# Mutational analysis of a minibinder against the ribonuclease YbeY

The target was YbeY from Mycoplasmatota, a ribonuclease involved in ribosomal RNA maturation.

Target sequence: MLESVTKKLNSLSKKSQINLTKLLRIINQQISDYFRIKINLYYEIIWLTKQESLNFNIKYRKRHYVADVISVPLWQDQTLVTPLLGEIYLCFAQIKKQAKKYEVSFLSELARMLIHGILHLLEFDHEIDATWEYITMEIQDKIHEMVLKRYQDDNN

Starting binder, 63 residues: DRREELKRKIKVFIRLVKKLKDLMKKLKDNGNPSIQVKIKILEKILVVLLENIIELKEEIEQE

The site on the target combined helical residues, including Tyr34, Phe35, Leu122, Trp132, Ile135 and Glu138, with Leu41 on a strand and loops bearing Arg36, Trp75, Gln78 and Phe124. Each candidate was made from the best design so far, termed the parent, and compared with it. All structures and binding effects were model predictions, and experiments might show otherwise.

## 1. K38Q and I45T

With K38Q and I45T, both in the binder's second helix, predicted affinity fell. Lys38 had lain against the target's Trp75 and formed a salt bridge with its Glu123; glutamine met Phe124 instead. Threonine kept the contact of Ile45 with the target's Trp132 and added Ile135, but put a polar hydroxyl among hydrophobic groups. This candidate alone could not separate the two effects.

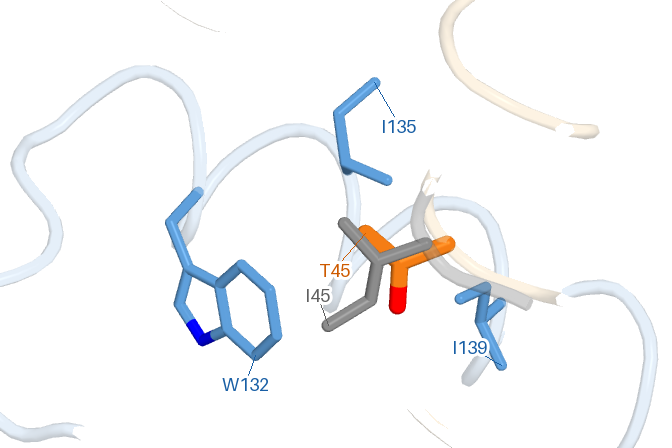
I45T near the target's Trp132, Ile135 and Ile139, with the old side chain gray, the new one orange and target residues blue. In every panel, a dashed line is a polar contact in that particular model; a bond that most other predictions lack is treated as absent in the text.

## 2. N52V

The candidate bearing N52V was predicted to engage the target far less tightly than the parent. Asn52, in the second helix, had formed a hydrogen bond with the target's Glu138, which a valine side chain cannot do. No reliable binding geometry emerged, suggesting that this polar link helped to locate the helix.

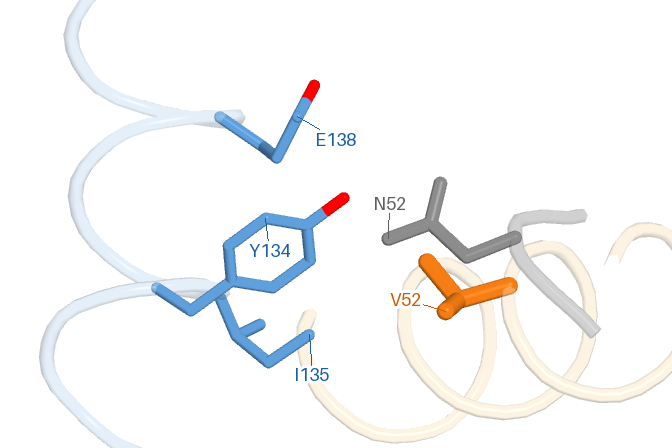
N52V beside the target's Tyr134, Ile135 and Glu138.

## 3. I41K

In essence, I41K pushed predicted binding downward. The binder's Ile41 had nestled among the target's Phe35, Leu122 and Phe124, and the lysine variant could not be placed with confidence. Burying a charge in this hydrophobic cluster was probably costly.

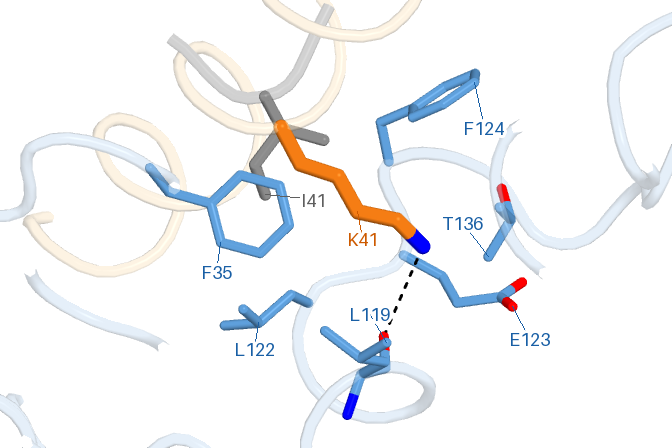
I41K among the target's Phe35, Leu122, Glu123 and Phe124.

## 4. K44Y and E51R

With K44Y and E51R, computed affinity dropped sharply. In the second helix, Lys44 had rested on the target's Tyr34 and Phe35, while Glu51 grazed its Lys142. The new arrangement was uncertain. Tyrosine may have crowded the aromatic pair, or arginine may have been repelled by Lys142, but neither mutation could be singled out.

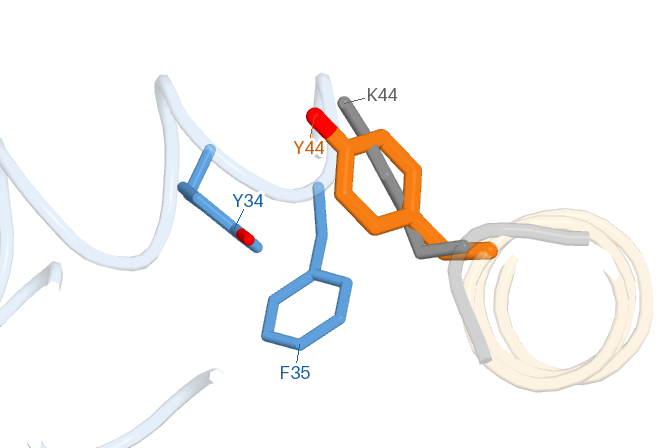
K44Y beside the target's Tyr34 and Phe35.

## 5. L16Y and E51Y

The candidate bearing L16Y and E51Y was expected to bind much more weakly than the parent. Leu16, in the first helix, had made no persistent target contact, and Glu51 only a marginal one. These contacts did not explain why the model failed to settle on a complex, although either bulky ring might have disturbed helix packing.

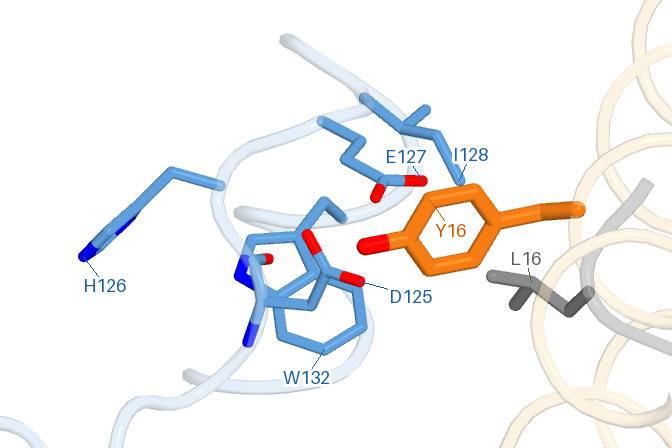
L16Y, laid onto the parent's pose, near the target's Asp125, Glu127 and Trp132.

## 6. V48I

The mutation V48I lowered predicted binding. Val48, in the second helix, had fitted against the target's Ile135 and Ile139. Isoleucine is equally suited to hydrophobic neighbors and only one carbon larger, yet it gave no dependable placement, implying little spare room.

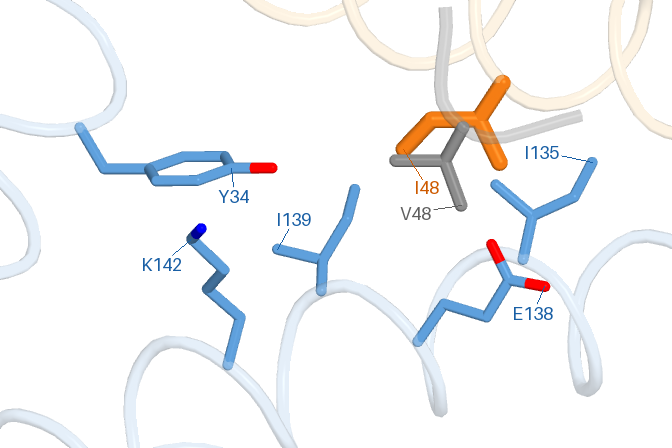
V48I near the target's Ile135, Glu138 and Ile139.

## 7. L49W

With L49W, modelled affinity declined. The binder's Leu49 had leaned on the target's Ile135, and the tryptophan variant's position remained unresolved. The rigid indole was plausibly too large for the space beside that target helix.

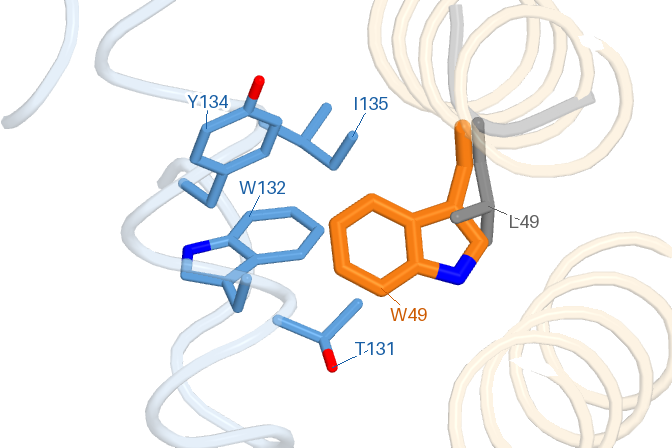
L49W, laid onto the parent's pose, near the target's Trp132, Tyr134 and Ile135.

## 8. K38Q

The candidate bearing K38Q alone was predicted to engage the target more tightly than the parent. Glutamine gave up the salt bridge to the target's Glu123 but kept Trp75, reached Phe124 and hydrogen-bonded to the backbone of Gln78. Elsewhere, the binder's Lys19 gained a hydrogen bond to Gln78, while its Leu23 and Ser34 met the target's Phe124 and Leu80, respectively. A neutral amide apparently suited this partly aromatic, partly polar spot. This candidate became the parent, and the result pointed to I45T as the liability in the first candidate.

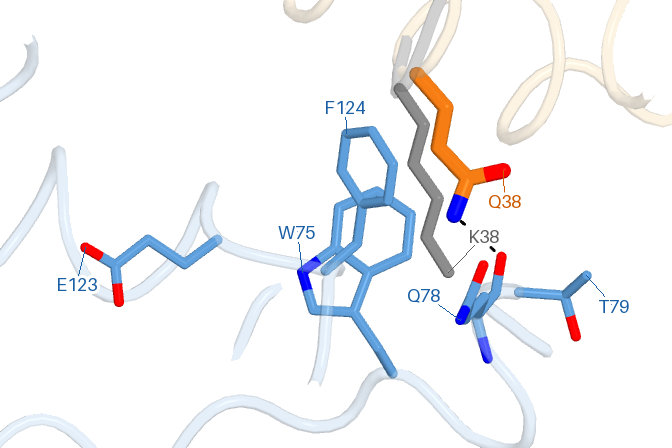
K38Q among the target's Trp75, Gln78, Glu123 and Phe124.

## 9. Q38L

Overall, Q38L drove predicted binding steeply downward and left no trustworthy complex. Leucine could in principle lie against the target's Trp75 and Phe124, but it could not reproduce the hydrogen bond to the Gln78 backbone. Hydrophobicity alone therefore seemed insufficient here.

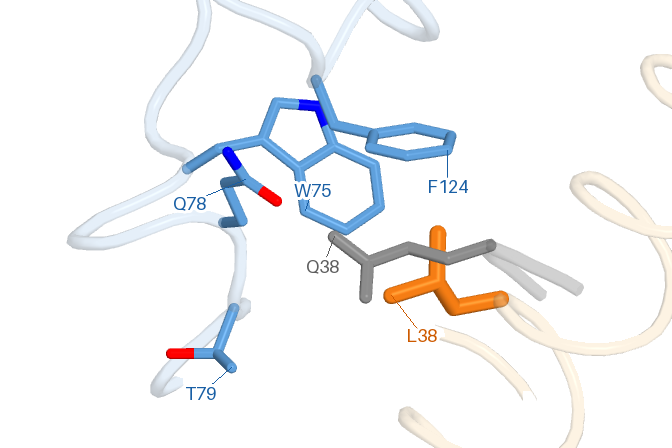
Q38L, laid onto the parent's pose, near the target's Trp75, Gln78 and Phe124.

## 10. Q38R and I41L

With Q38R and I41L, expected affinity fell greatly. The binder's orientation became uncertain. Arginine returned a long, charged side chain to the position beside the target's Trp75, while leucine altered the branching presented to its Phe35, Leu122 and Phe124. Either change might have spoiled the fit.

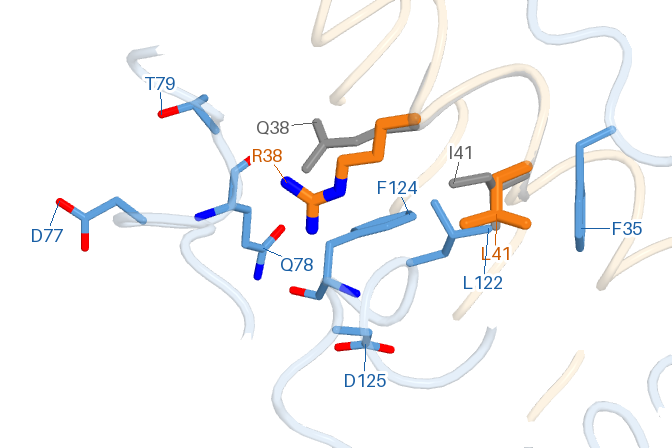
Q38R and I41L, laid onto the parent's pose, near the target's Phe35, Gln78, Leu122 and Phe124.

## 11. L16Q

The candidate bearing L16Q was modelled as binding far less tightly than the parent. In this parent, the binder's Leu16 lay against the target's Trp132; with glutamine, no convincing arrangement was found. A polar amide presumably served poorly against the indole, and it may also have loosened the binder's own core.

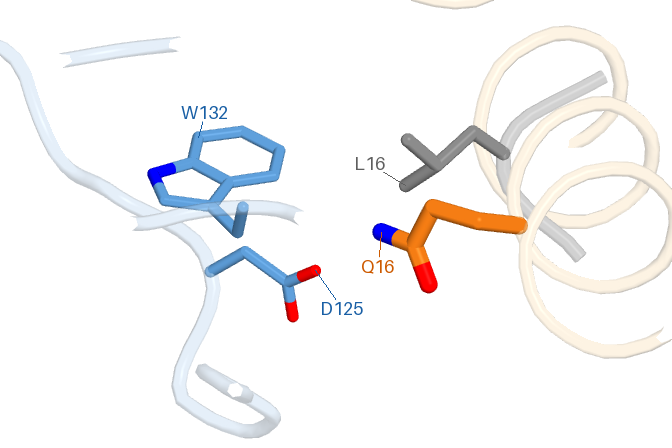
L16Q, laid onto the parent's pose, near the target's Asp125 and Trp132.

## 12. R8E

In effect, R8E left predicted binding about where it was. Arg8, early in the first helix, had only brushed the target's Thr131, and glutamate made no lasting contact. The position seemed too peripheral for charge reversal to matter, and the mutation was not kept.

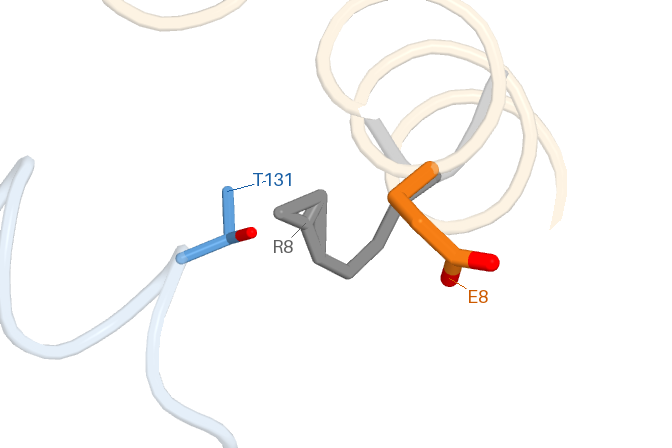
R8E near the target's Thr131.

## 13. K44T

With K44T, predicted affinity rose. The binder's Lys44 had contacted the target's Tyr34 and Phe35, but its positive charge lay close to that of the target's Arg36. Threonine preserved the aromatic contacts in a compact, neutral form, probably relieving repulsion without adding bulk. This candidate, carrying K38Q and K44T, became the parent.

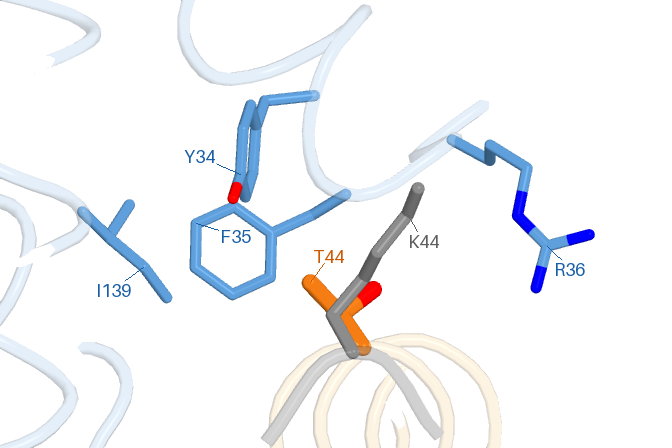
K44T beside the target's Tyr34, Phe35 and Arg36.

## 14. K26R

The candidate bearing K26R was expected to engage the target about as tightly as the parent. Lys26, in the first helix, had no regular target partner, and arginine merely skimmed the target's Asp77, Gln78 and Thr79. Such glancing contact apparently added little, and the parent was retained.

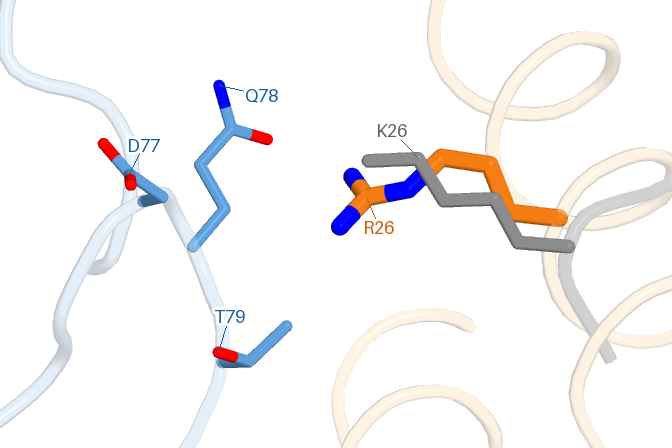
K26R near the target's Asp77, Gln78 and Thr79.

## 15. P33W and T44M

Together, P33W and T44M sent computed binding far downward. Pro33, in the second helix, had scarcely reached the target's Ile39, whereas tryptophan spread across its Ile39, Leu41, Leu80, Thr82 and Pro83. Methionine retained threonine's contacts with the target's Tyr34 and Phe35. The broader contact did not account for the decline; strain from either larger side chain was one possibility.

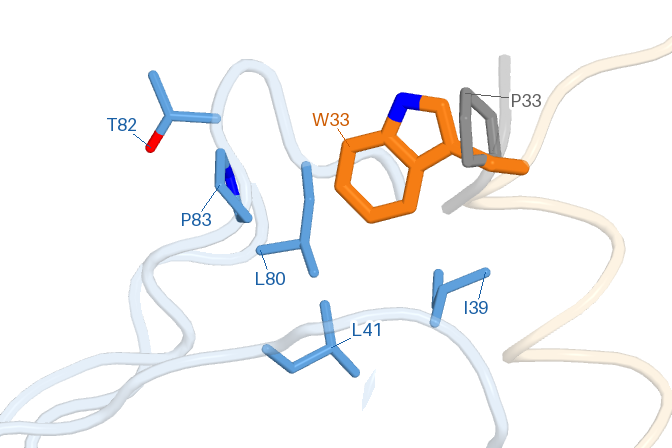
P33W against the target's Ile39, Leu41, Leu80, Thr82 and Pro83.

## 16. I45T

With I45T alone, modelled affinity fell markedly. The binder's Ile45 had touched the target's Trp132 and Ile135, and threonine kept only Trp132. The binder's Arg15 gained a salt bridge to the target's Asp129, but its Lys19, Gln38 and Ile41 lost hold of Gln78, Trp75 and Phe124, respectively. Consistent with the first candidate, a smaller, polar residue seemed to support this hydrophobic region poorly.

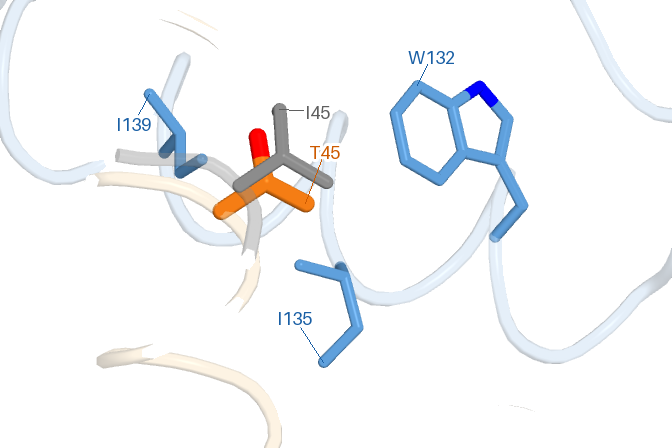
I45T near the target's Trp132, Ile135 and Ile139.

## 17. V12M and K40N

The candidate bearing V12M and K40N was predicted to bind more tightly than the parent. In the first helix, Val12 had touched the target's Thr131, and the longer methionine also reached Trp132. In the second, Lys40 had placed a like charge near the target's Arg36; asparagine instead lay against that residue and formed hydrogen bonds involving the backbone of each partner. The binder's Asn52 gained contact with the target's Ile135 as Ile45 lost it, and the bond from Lys19 to the target's Gln78 disappeared. Added packing and reduced repulsion were both plausible causes, but could not be separated. Both mutations passed into the new parent.

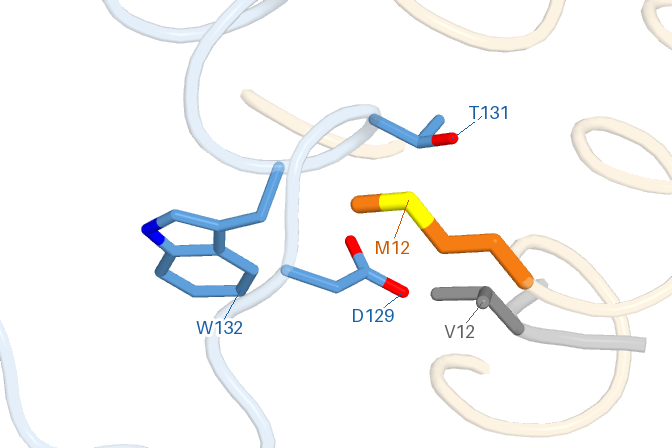
V12M near the target's Asp129, Thr131 and Trp132.

## 18. I54D

In sum, I54D pushed predicted binding strongly downward. Neither residue at this second-helix position made sustained contact with the target, yet the first helix shifted. The binder's Met12 lost the target's Thr131 and Trp132, and its Arg15 lost a salt bridge to Glu127, while its Phe13 and Leu16 moved onto Thr131 and Phe13 also met Tyr134. Aspartate, charged and poor at forming helices, may have disrupted the binder's own packing. The mutation was discarded.

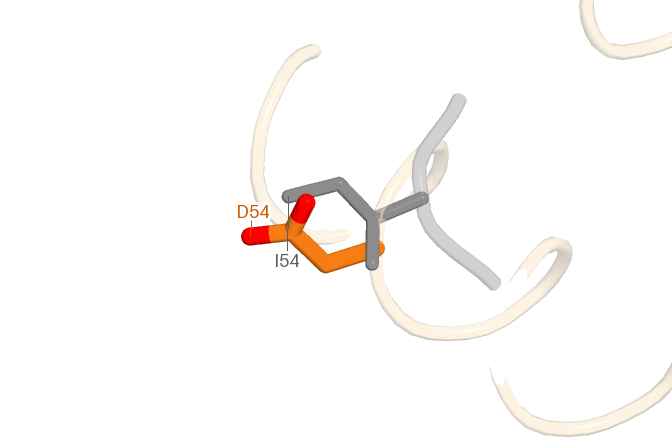
I54D, with no target residue close enough to be drawn.

## The resulting design and the preferences of the site

The best design was candidate 17, which carried V12M, K38Q, K40N and K44T. It was predicted to bind far better than the starting design, with a confidently modelled interface.

Final sequence: DRREELKRKIKMFIRLVKKLKDLMKKLKDNGNPSIQVQINILETILVVLLENIIELKEEIEQE

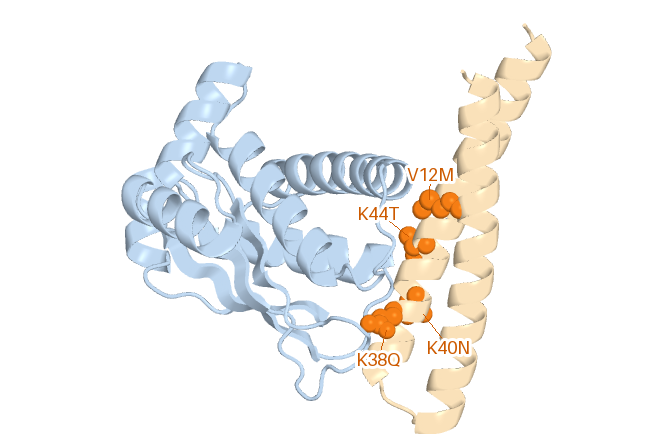
The final complex, with the target pale blue, the binder pale orange and side chains differing from the start shown as orange spheres.

The predictions favored a closely fitted aliphatic face on the binder's second helix: Ile41 among the target's Phe35, Leu122 and Phe124, Ile45 on Trp132, and Val48 and Leu49 on Ile135. The binder's Val37, never varied, extended this face to the target's Ile37, Ile39, Leu41 and Trp75. The first helix contributed hydrophobic Met12 and Leu16 against the target's Trp132, with Arg15 and Lys19 pairing with the acidic loop around its Asp125 and Glu127.

Around this core, the predictions favored neutral polar side chains on the binder: Gln38 beside the target's Trp75 and Gln78, compact Thr44 on Tyr34 and Phe35, and Asn52 bonded to Glu138. Asn40 suited the target's Arg36, although it was tested only together with Met12. The models argued against positive charge near Arg36, charge or polarity at binder positions 16, 41 and 45, extra bulk at 48 and 49, and hydrophobic replacements at 38 and 52. They also favored preserving the binder's Ile54, which mattered despite lying outside the interface.